# Designing a minibinder against DinB

A phenylalanine on a loop marks this site on the bacterial damage-inducible protein DinB, alongside histidine-rich helices and several arginines. The starting binder is a helical miniprotein of 73 residues.

Target: MAAHQTQMQGFAKYNLEFNGRLFALVAGLTDNERKKDLGAFFGSIHGTLNHILLADRIWLGRFARAFPDMAALQTATLVYQFSSLRDELCPDFAELSAQRRVTDQVIVSWAAELTDEQLASTMRYSNSQGQSREHPTWVAVAHMFNHQTHHRGQITTLLHQLGYDAGVTDFVAYVS

Starting binder: MDEEELRRVLDFLDAVENGRFSLYSLDEYKDKLREYHRLTAFTGDLELKRRIRDAAYAGGEYFGDDELVFQNW

A model of the two together, with the target as the first chain:
């Protein structure tokens, strides 16, 4: 079993399981608490969760274009293009939670399809201005998971500031 | 943040909010946005933080570079 495949599947599992726990905790907050500007870069817990989802779907769209035969991405709701960077995919928290869950299931299925050959390849895509970008595919995949973890760290801090315990965040507790 | 740093932050934000993006190359805009985010990150000034966030969005739209929004803030 190649280490890159195993690592990416581990990140996908961690993402799915931690988001499940995180969204269950956030569901227990009031809508006012979820949407209050607490000084994070994207303002609120809800705003930060929307940002992660948008970024994930943009990245999944890039992977789908780079590897058009990946079955998990052919049936998924993906964001390839948006009218504004300010677009909030899910103004309603219940919808945001449902869309996060759907997207996490897609990510797990997609990570199971990734091959060492794909991960070692060079991936190309266009940004919103049509400019070409290139990265090693494994770097692009790792970046999507790294970006998620970065912002989840912000959310757990915001939850602590509101008096809620986010629980165990350790990667090794979720993936052994 | 001292008075000079605050003045520079406010001047940048005023310029951006008045649509004066042509004052900056993309690289200059990225550097200023990072610096001014860093200067404001430890303040309790939610309005100033919101204006920095809005400048990231506005710059992303003007320069056509979504990385201004999606970098690890």
């Amino acid at each position: 079993m190649a280490a890159h495949q195993t690592q990416m599947q581990g990140f996908a599992k961690y993402n799915l399981e931690f988001n499940g726990r995180l969204f269950a905790l956030v569901a227990g907050l009031t809508d006012n608490e979820r949407k209050k500007d607490l000084g994070a870069f994207f303002g609120s817990i809800h705003g930060t969760l929307n940002h992660i989802l948008l970024a994930d779907r943009i990245w999944l769209g890039r992977f789908a274009r780079a590897f058009p035969d990946m079955a998990a991405l052919q049936t998924a709701t993906l964001v390839y293009q948006f009218s504004s960077l300010r677009d909030e995919l899910c103004p309603d928290f219940a919808e945001l939670s449902a869309q996060r869950r759907v997207t996490d299931q897609v990510i797990v299925s997609w990570a199971a399809e990734l091959t060492d050959e794909q991960l070692a390849s060079t991936m190309r895509y266009s940004n919103s201005q049509g400019q070409s970008r290139e990265h090693p595919t494994w770097v692009a995949v790792a970046h999507m998971f790294n970006h998620q973890t970065h912002h989840r760290g912000q959310i757990t801090t915001l939850l602590h500031q509101l008096g809620y315990d986010a629980g165990v965040t350790d990667f090794v507790a979720y993936v052994s | 943040m001292d008075e000079e740093e605050l003045r520079r932050v406010l001047d940048f934000l005023d310029a951006v909010e008045n649509g004066r993006f042509s004052l900056y190359s993309l690289d200059e805009y990225k550097d200023k946005l990072r610096e001014y985010h860093r200067l404001t990150a430890f303040t309790g000034d939610l309005e100033l933080k919101r204006r920095i966030r809005d400048a990231a969005y506005a710059g992303g739209e003007y320069f056509g570079d979504d990385e201004l929004v999606f970098q690890n803030w």

All structures and binding outcomes here are computed predictions, not measurements. Each mutant is compared with the parent sequence, the best design so far. Substitutions are in the binder; the residues they contact are the target's.

## Arg53→Tyr/Ala58→Gln

Arg53 rests against Phe41 and Phe42 and hydrogen-bonds to the Phe41 backbone; Ala58 grazes Arg86. Is this pair predicted to be favourable or unfavourable for binding?

Result: Strongly unfavourable. No reliable complex emerges. Tyrosine may be unable to reproduce arginine's backbone bond, though Gln58 could also contribute.

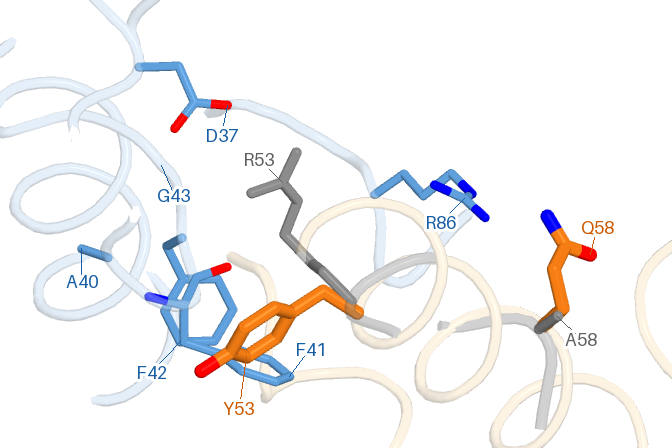
Arg53→Tyr/Ala58→Gln near Phe41, Phe42 and Arg86, with old side chains gray, new ones orange and target residues blue. These views use one predicted model apiece and draw its polar contacts as dashes; the discussion ignores those that don't recur across predictions.

## Ile52→Leu/Glu61→Gln

Ile52 brushes Phe41, and Glu61 hydrogen-bonds to Ser84. Is predicted binding worse or better?

Result: Far worse. The binder's placement becomes uncertain. Losing a negative charge near Arg86 may matter, but neither substitution is tested alone.

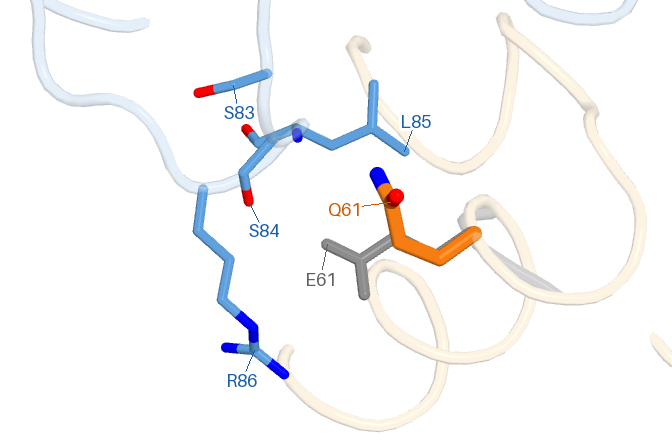
Glu61→Gln beside Ser84 and Arg86.

## Phe70→Leu

Phe70 lies against His51, Leu54, Ala55 and Ile58. Would leucine be expected to improve the binder?

Result: Probably, yes. Leu70 keeps Ala55 and Ile58 and adds a backbone hydrogen bond to His147. Binder Gly64 gains a bond to Asn127, while Glu67 loses its salt bridge with Arg133. A smaller hydrophobic side chain may let this helix settle better. The mutant becomes the parent sequence.

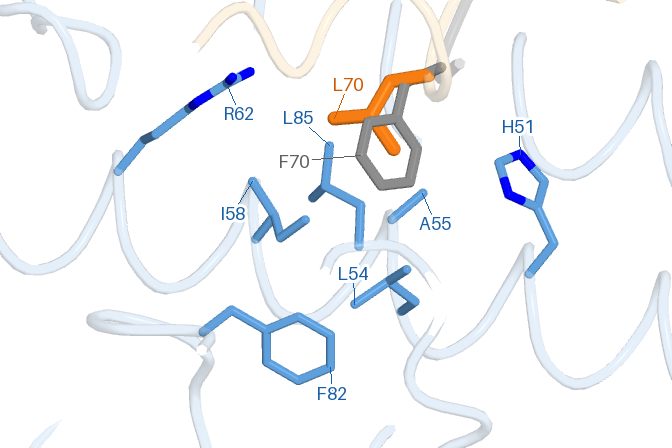
Phe70→Leu among His51, Leu54, Ala55 and Ile58.

## Trp73→Phe

Trp73 contacts Phe41 and Phe42, and its backbone bonds to His150 and Gln154. Is phenylalanine favourable or unfavourable for modelled binding?

Result: Strongly unfavourable. Phe73 keeps only Phe41 and Gln154, and binder Gly64, Leu70 and Asn72 each lose a hydrogen bond. Tryptophan's larger ring system probably anchors this whole end of the binder.

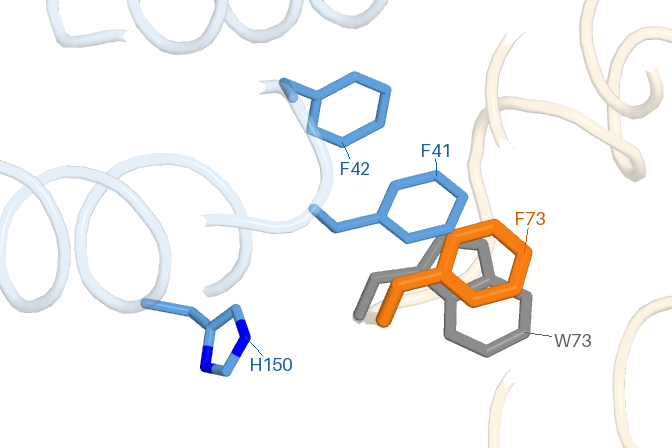
Trp73→Phe beside Phe41, Phe42 and His150.

## Phe42→Gly/Asp54→Glu

The binder's own Phe42 has no lasting target contact, and Asp54 now only just reaches Arg86. Does predicted binding get worse or better?

Result: Better. Glu54 forms a salt bridge with Arg86, and binder Asp66 gains one with Arg133; Gly42 makes no steady contact. Glutamate's extra reach is a plausible reason, though an indirect effect of glycine remains possible. Both carry forward.

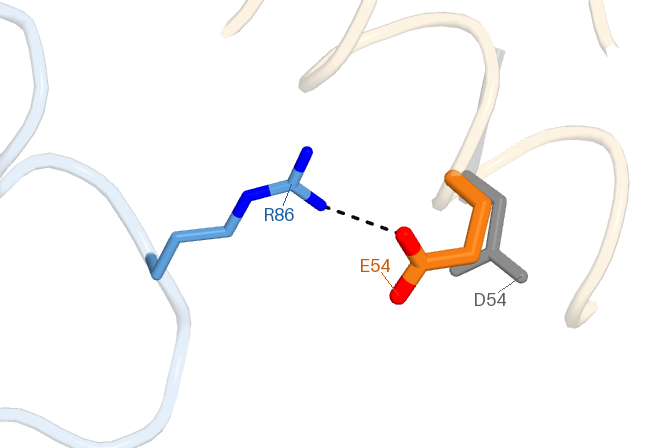
Asp54→Glu beside Arg86.

## Arg53→Tyr/Trp73→Val

Arg53 and Trp73 both lean on the target's Phe41 and Phe42. Would this pair make a better binder in the model?

Result: Probably not; it looks far worse. No dependable pose is found, perhaps because two supports for the same loop change together.

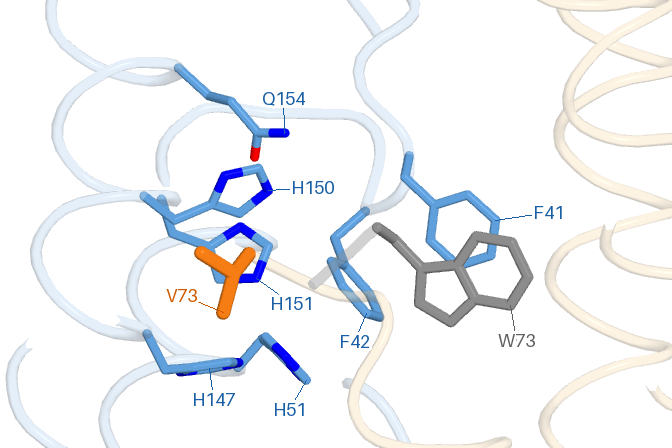
Trp73→Val near Phe41, Phe42, His150 and Gln154.

## Lys30→Met/Glu61→Asp

Lys30 sits near the like-charged Arg133, and Glu61 now pairs with Arg86. Are these substitutions predicted to be favourable or unfavourable?

Result: Favourable. Met30 makes no steady contact, while Asp61 hydrogen-bonds to Ser84 and the Leu85 backbone. In the binder, Tyr57 reaches Leu89, Gly64 bonds to Ser128 and Asp65 to Asn127; Asp66 loses Arg133 and Asn72 loses Asn146. Relieved repulsion and a shorter acid that suits the loop may both help. Both join the parent sequence.

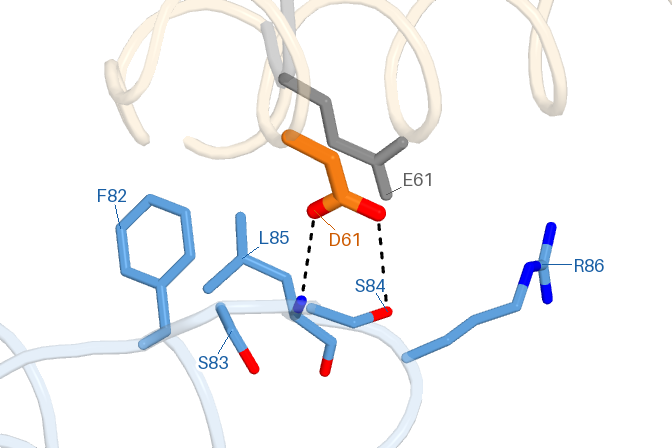
Glu61→Asp beside Ser84, Leu85 and Arg86.

## Gly64→Phe/Glu67→Val

Gly64 bonds through its backbone to Ser128, and Glu67 touches Arg133. Is modelled binding worse or better?

Result: Far worse. The binder finds no convincing position. A bulky ring may distort the glycine turn, and valine removes an acid near arginine.

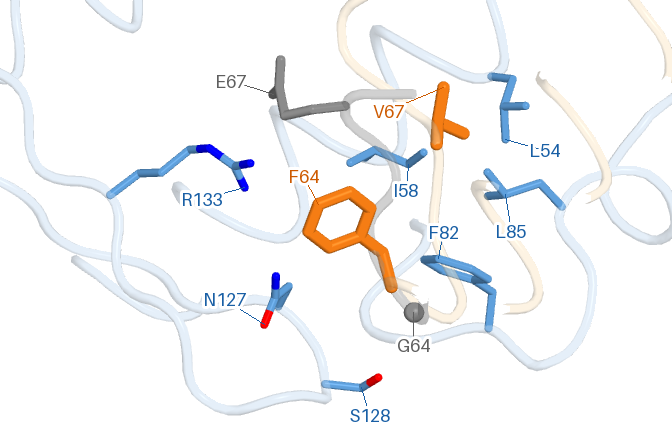
Gly64→Phe/Glu67→Val near Asn127, Ser128 and Arg133.

## Asp66→Gln/Trp73→Tyr

Asp66 forms a salt bridge with Arg62 and nestles against Ile58, Phe82 and Leu85; Trp73 meets both loop phenylalanines. Would this pair be expected to help?

Result: Probably not; it looks much worse. No trustworthy complex forms. Either the lost charge or the smaller ring could be responsible.

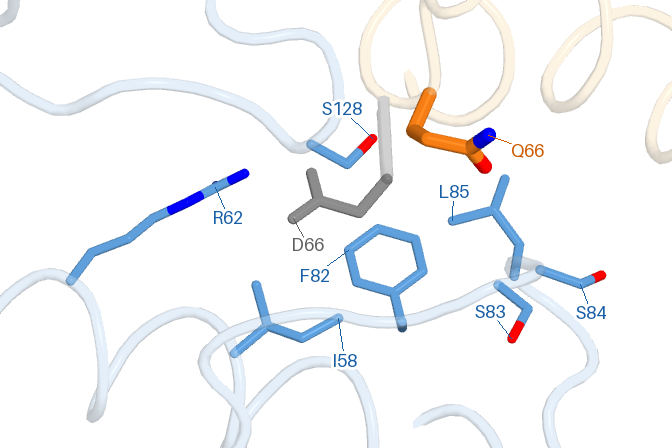
Asp66→Gln near Ile58, Arg62, Phe82 and Leu85.

## Asp66→Glu/Leu70→Ala

Asp66 pairs with Arg62, and Leu70 covers Ala55 and Ile58. Is the predicted effect favourable or unfavourable?

Result: Strongly unfavourable. The pose is unresolved. Alanine may be too small to cover that hydrophobic patch, although the longer acid could share the blame.

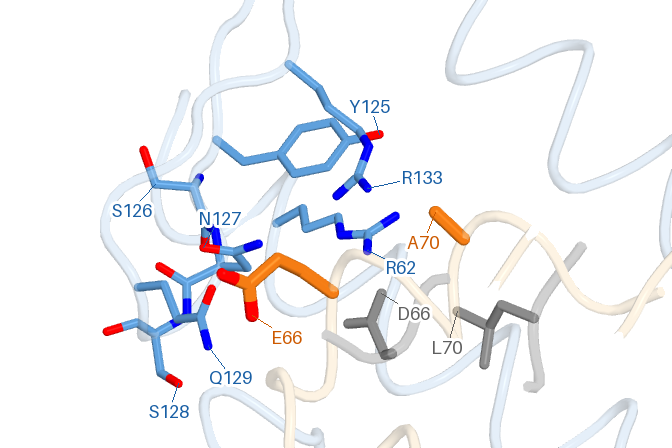
Asp66→Glu/Leu70→Ala, shown with Arg62, Ser128 and Arg133.

## Glu54→Asp/Leu70→Ala

Glu54 bridges to Arg86, while Leu70 meets Ala55 and Ile58. Is binding computed to be worse or better?

Result: Far worse. No reliable placement appears. Earlier designs dock with Asp54, so suspicion falls on Ala70, without isolating it.

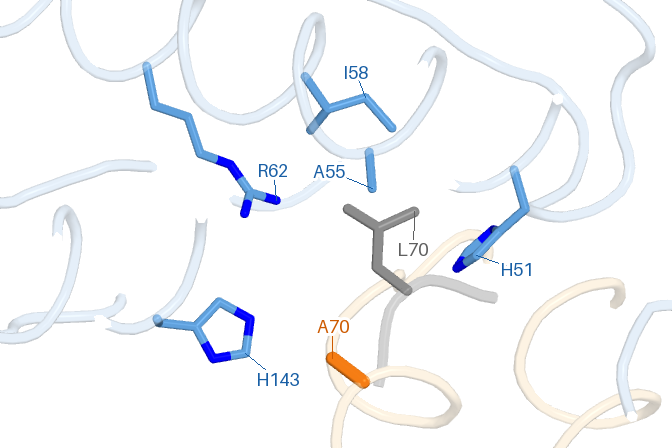
Leu70→Ala near Ala55 and Ile58.

## Glu54→Phe/Tyr62→Asn

Glu54 pairs with Arg86; Tyr62 has no consistent target contact. Would these substitutions improve predicted binding?

Result: Probably not; it looks far worse. The complex is poorly defined. Phenylalanine cannot form the salt bridge, and Tyr62 might support the binder's own fold.

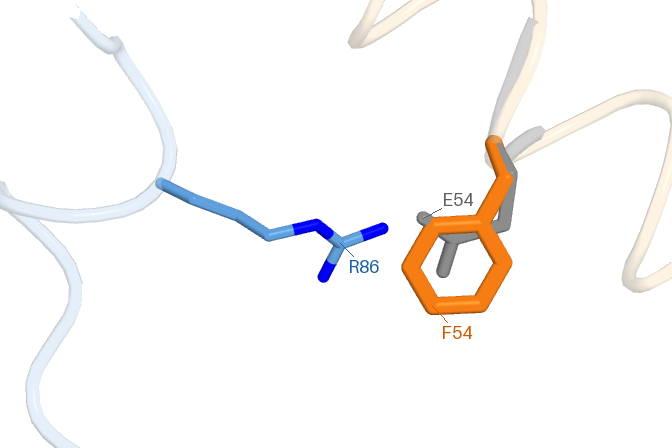
Glu54→Phe beside Arg86.

## Tyr57→Ile/Trp73→Met

Tyr57 spans the target's Phe42, Leu85, Arg86 and Leu89, and Trp73 also touches Phe42. Does the model find this pair favourable or unfavourable?

Result: Strongly unfavourable. No credible pose remains. Both replacements are hydrophobic, but probably lack the breadth of the aromatic rings.

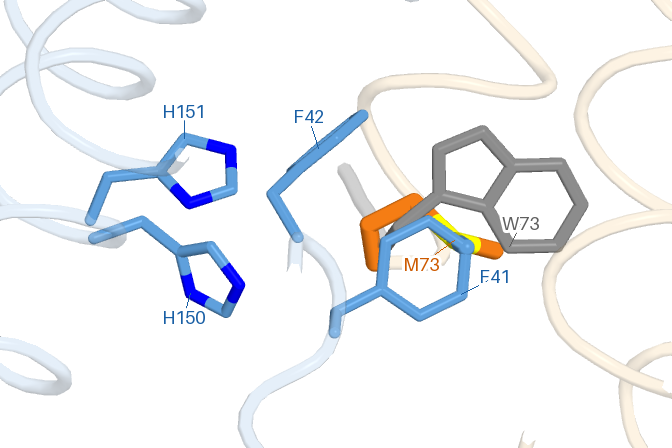
Trp73→Met near Phe41, Phe42 and His150.

## Phe63→Gln

Phe63 hydrogen-bonds to Gln129 through its backbone. Is predicted binding worse or better with glutamine?

Result: Far worse. The binder cannot be placed with confidence. Contacts do not explain this, since glutamine has the same backbone; the ring may stabilise the binder itself.

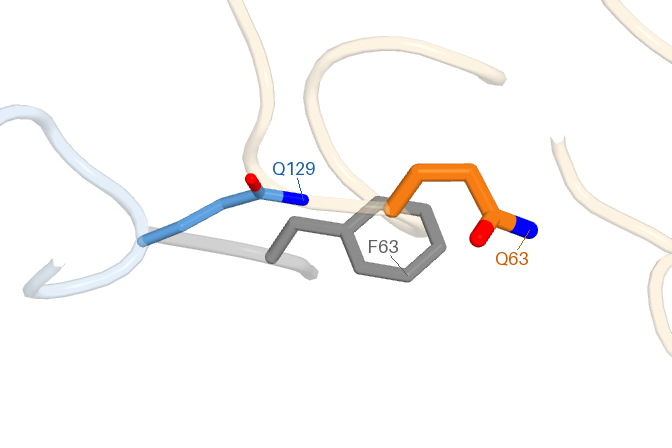
Phe63→Gln beside Gln129.

## Asp66→Glu/Asn72→Pro

Asp66 pairs with Arg62, and Asn72 rests on His150. Would this mutant be expected to bind better?

Result: Probably not; it looks worse. Glu66 retains aspartate's contacts and Pro72 adds a backbone bond to His150, while binder Glu67 loses touch with Arg133. These shifts hardly explain the decline; the longer acid or rigid proline may introduce strain.

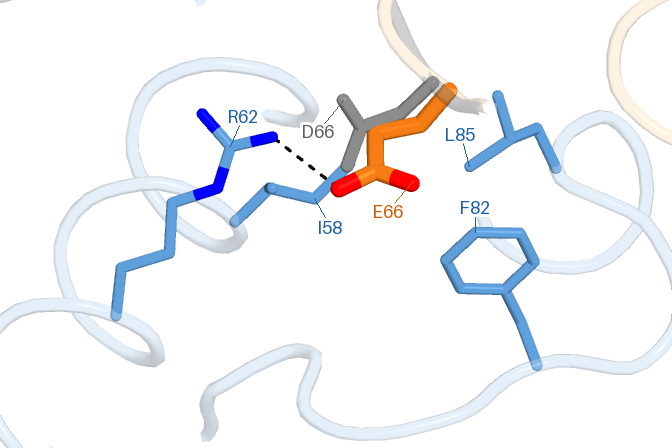
Asp66→Glu among Ile58, Arg62, Phe82 and Leu85.

## Arg53→Tyr/Asp66→Asn

Arg53 grips the Phe41 loop, and Asp66 bridges to Arg62. Is this pair favourable or unfavourable for predicted binding?

Result: Strongly unfavourable. No dependable complex emerges. Both substitutions remove a charged side chain that makes a polar contact, so either may be responsible.

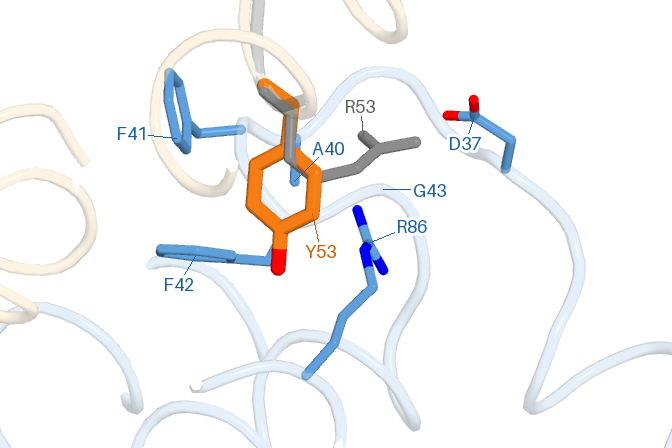
Arg53→Tyr near Phe41 and Phe42.

## What DinB wants from a binder

The best design carries Lys30→Met/Phe42→Gly/Asp54→Glu/Glu61→Asp/Phe70→Leu and is predicted to bind far better than the start, with a confidently modelled interface.

Final binder: MDEEELRRVLDFLDAVENGRFSLYSLDEYMDKLREYHRLTAGTGDLELKRRIREAAYAGGDYFGDDELVLQNW

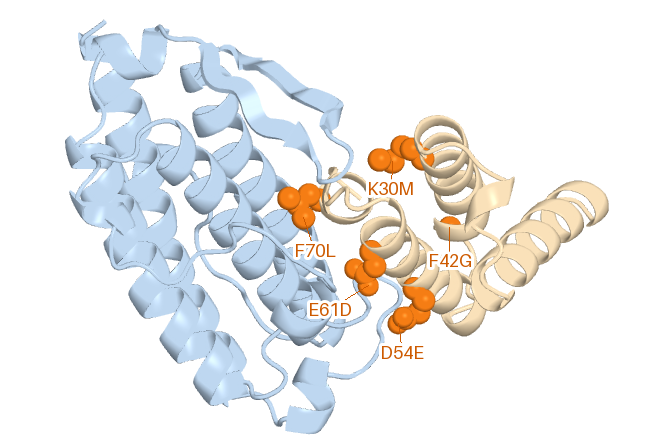
The final complex, with target pale blue, binder pale orange and substituted side chains as orange spheres.

The predictions favour surrounding the target's Phe41 and Phe42 with binder Arg53, Tyr57 and Trp73, and placing a medium-sized hydrophobic residue, Leu70, against target Ala55 and Ile58. They also favour acids of suitable length: binder Glu54 for Arg86, Asp61 for the Ser84 loop and Asp66 for Arg62. The binder's Gly64 turn fits against Ser128, and a neutral residue at binder position 30 avoids like charge near Arg133.

The clearest changes to avoid are Trp73→Phe and Phe63→Gln, each predicted to be very costly alone. Paired substitutions also argue, less directly, against tyrosine at 53, alanine at 70, bulk at 64 and removing the charge at 54, 61 or 66.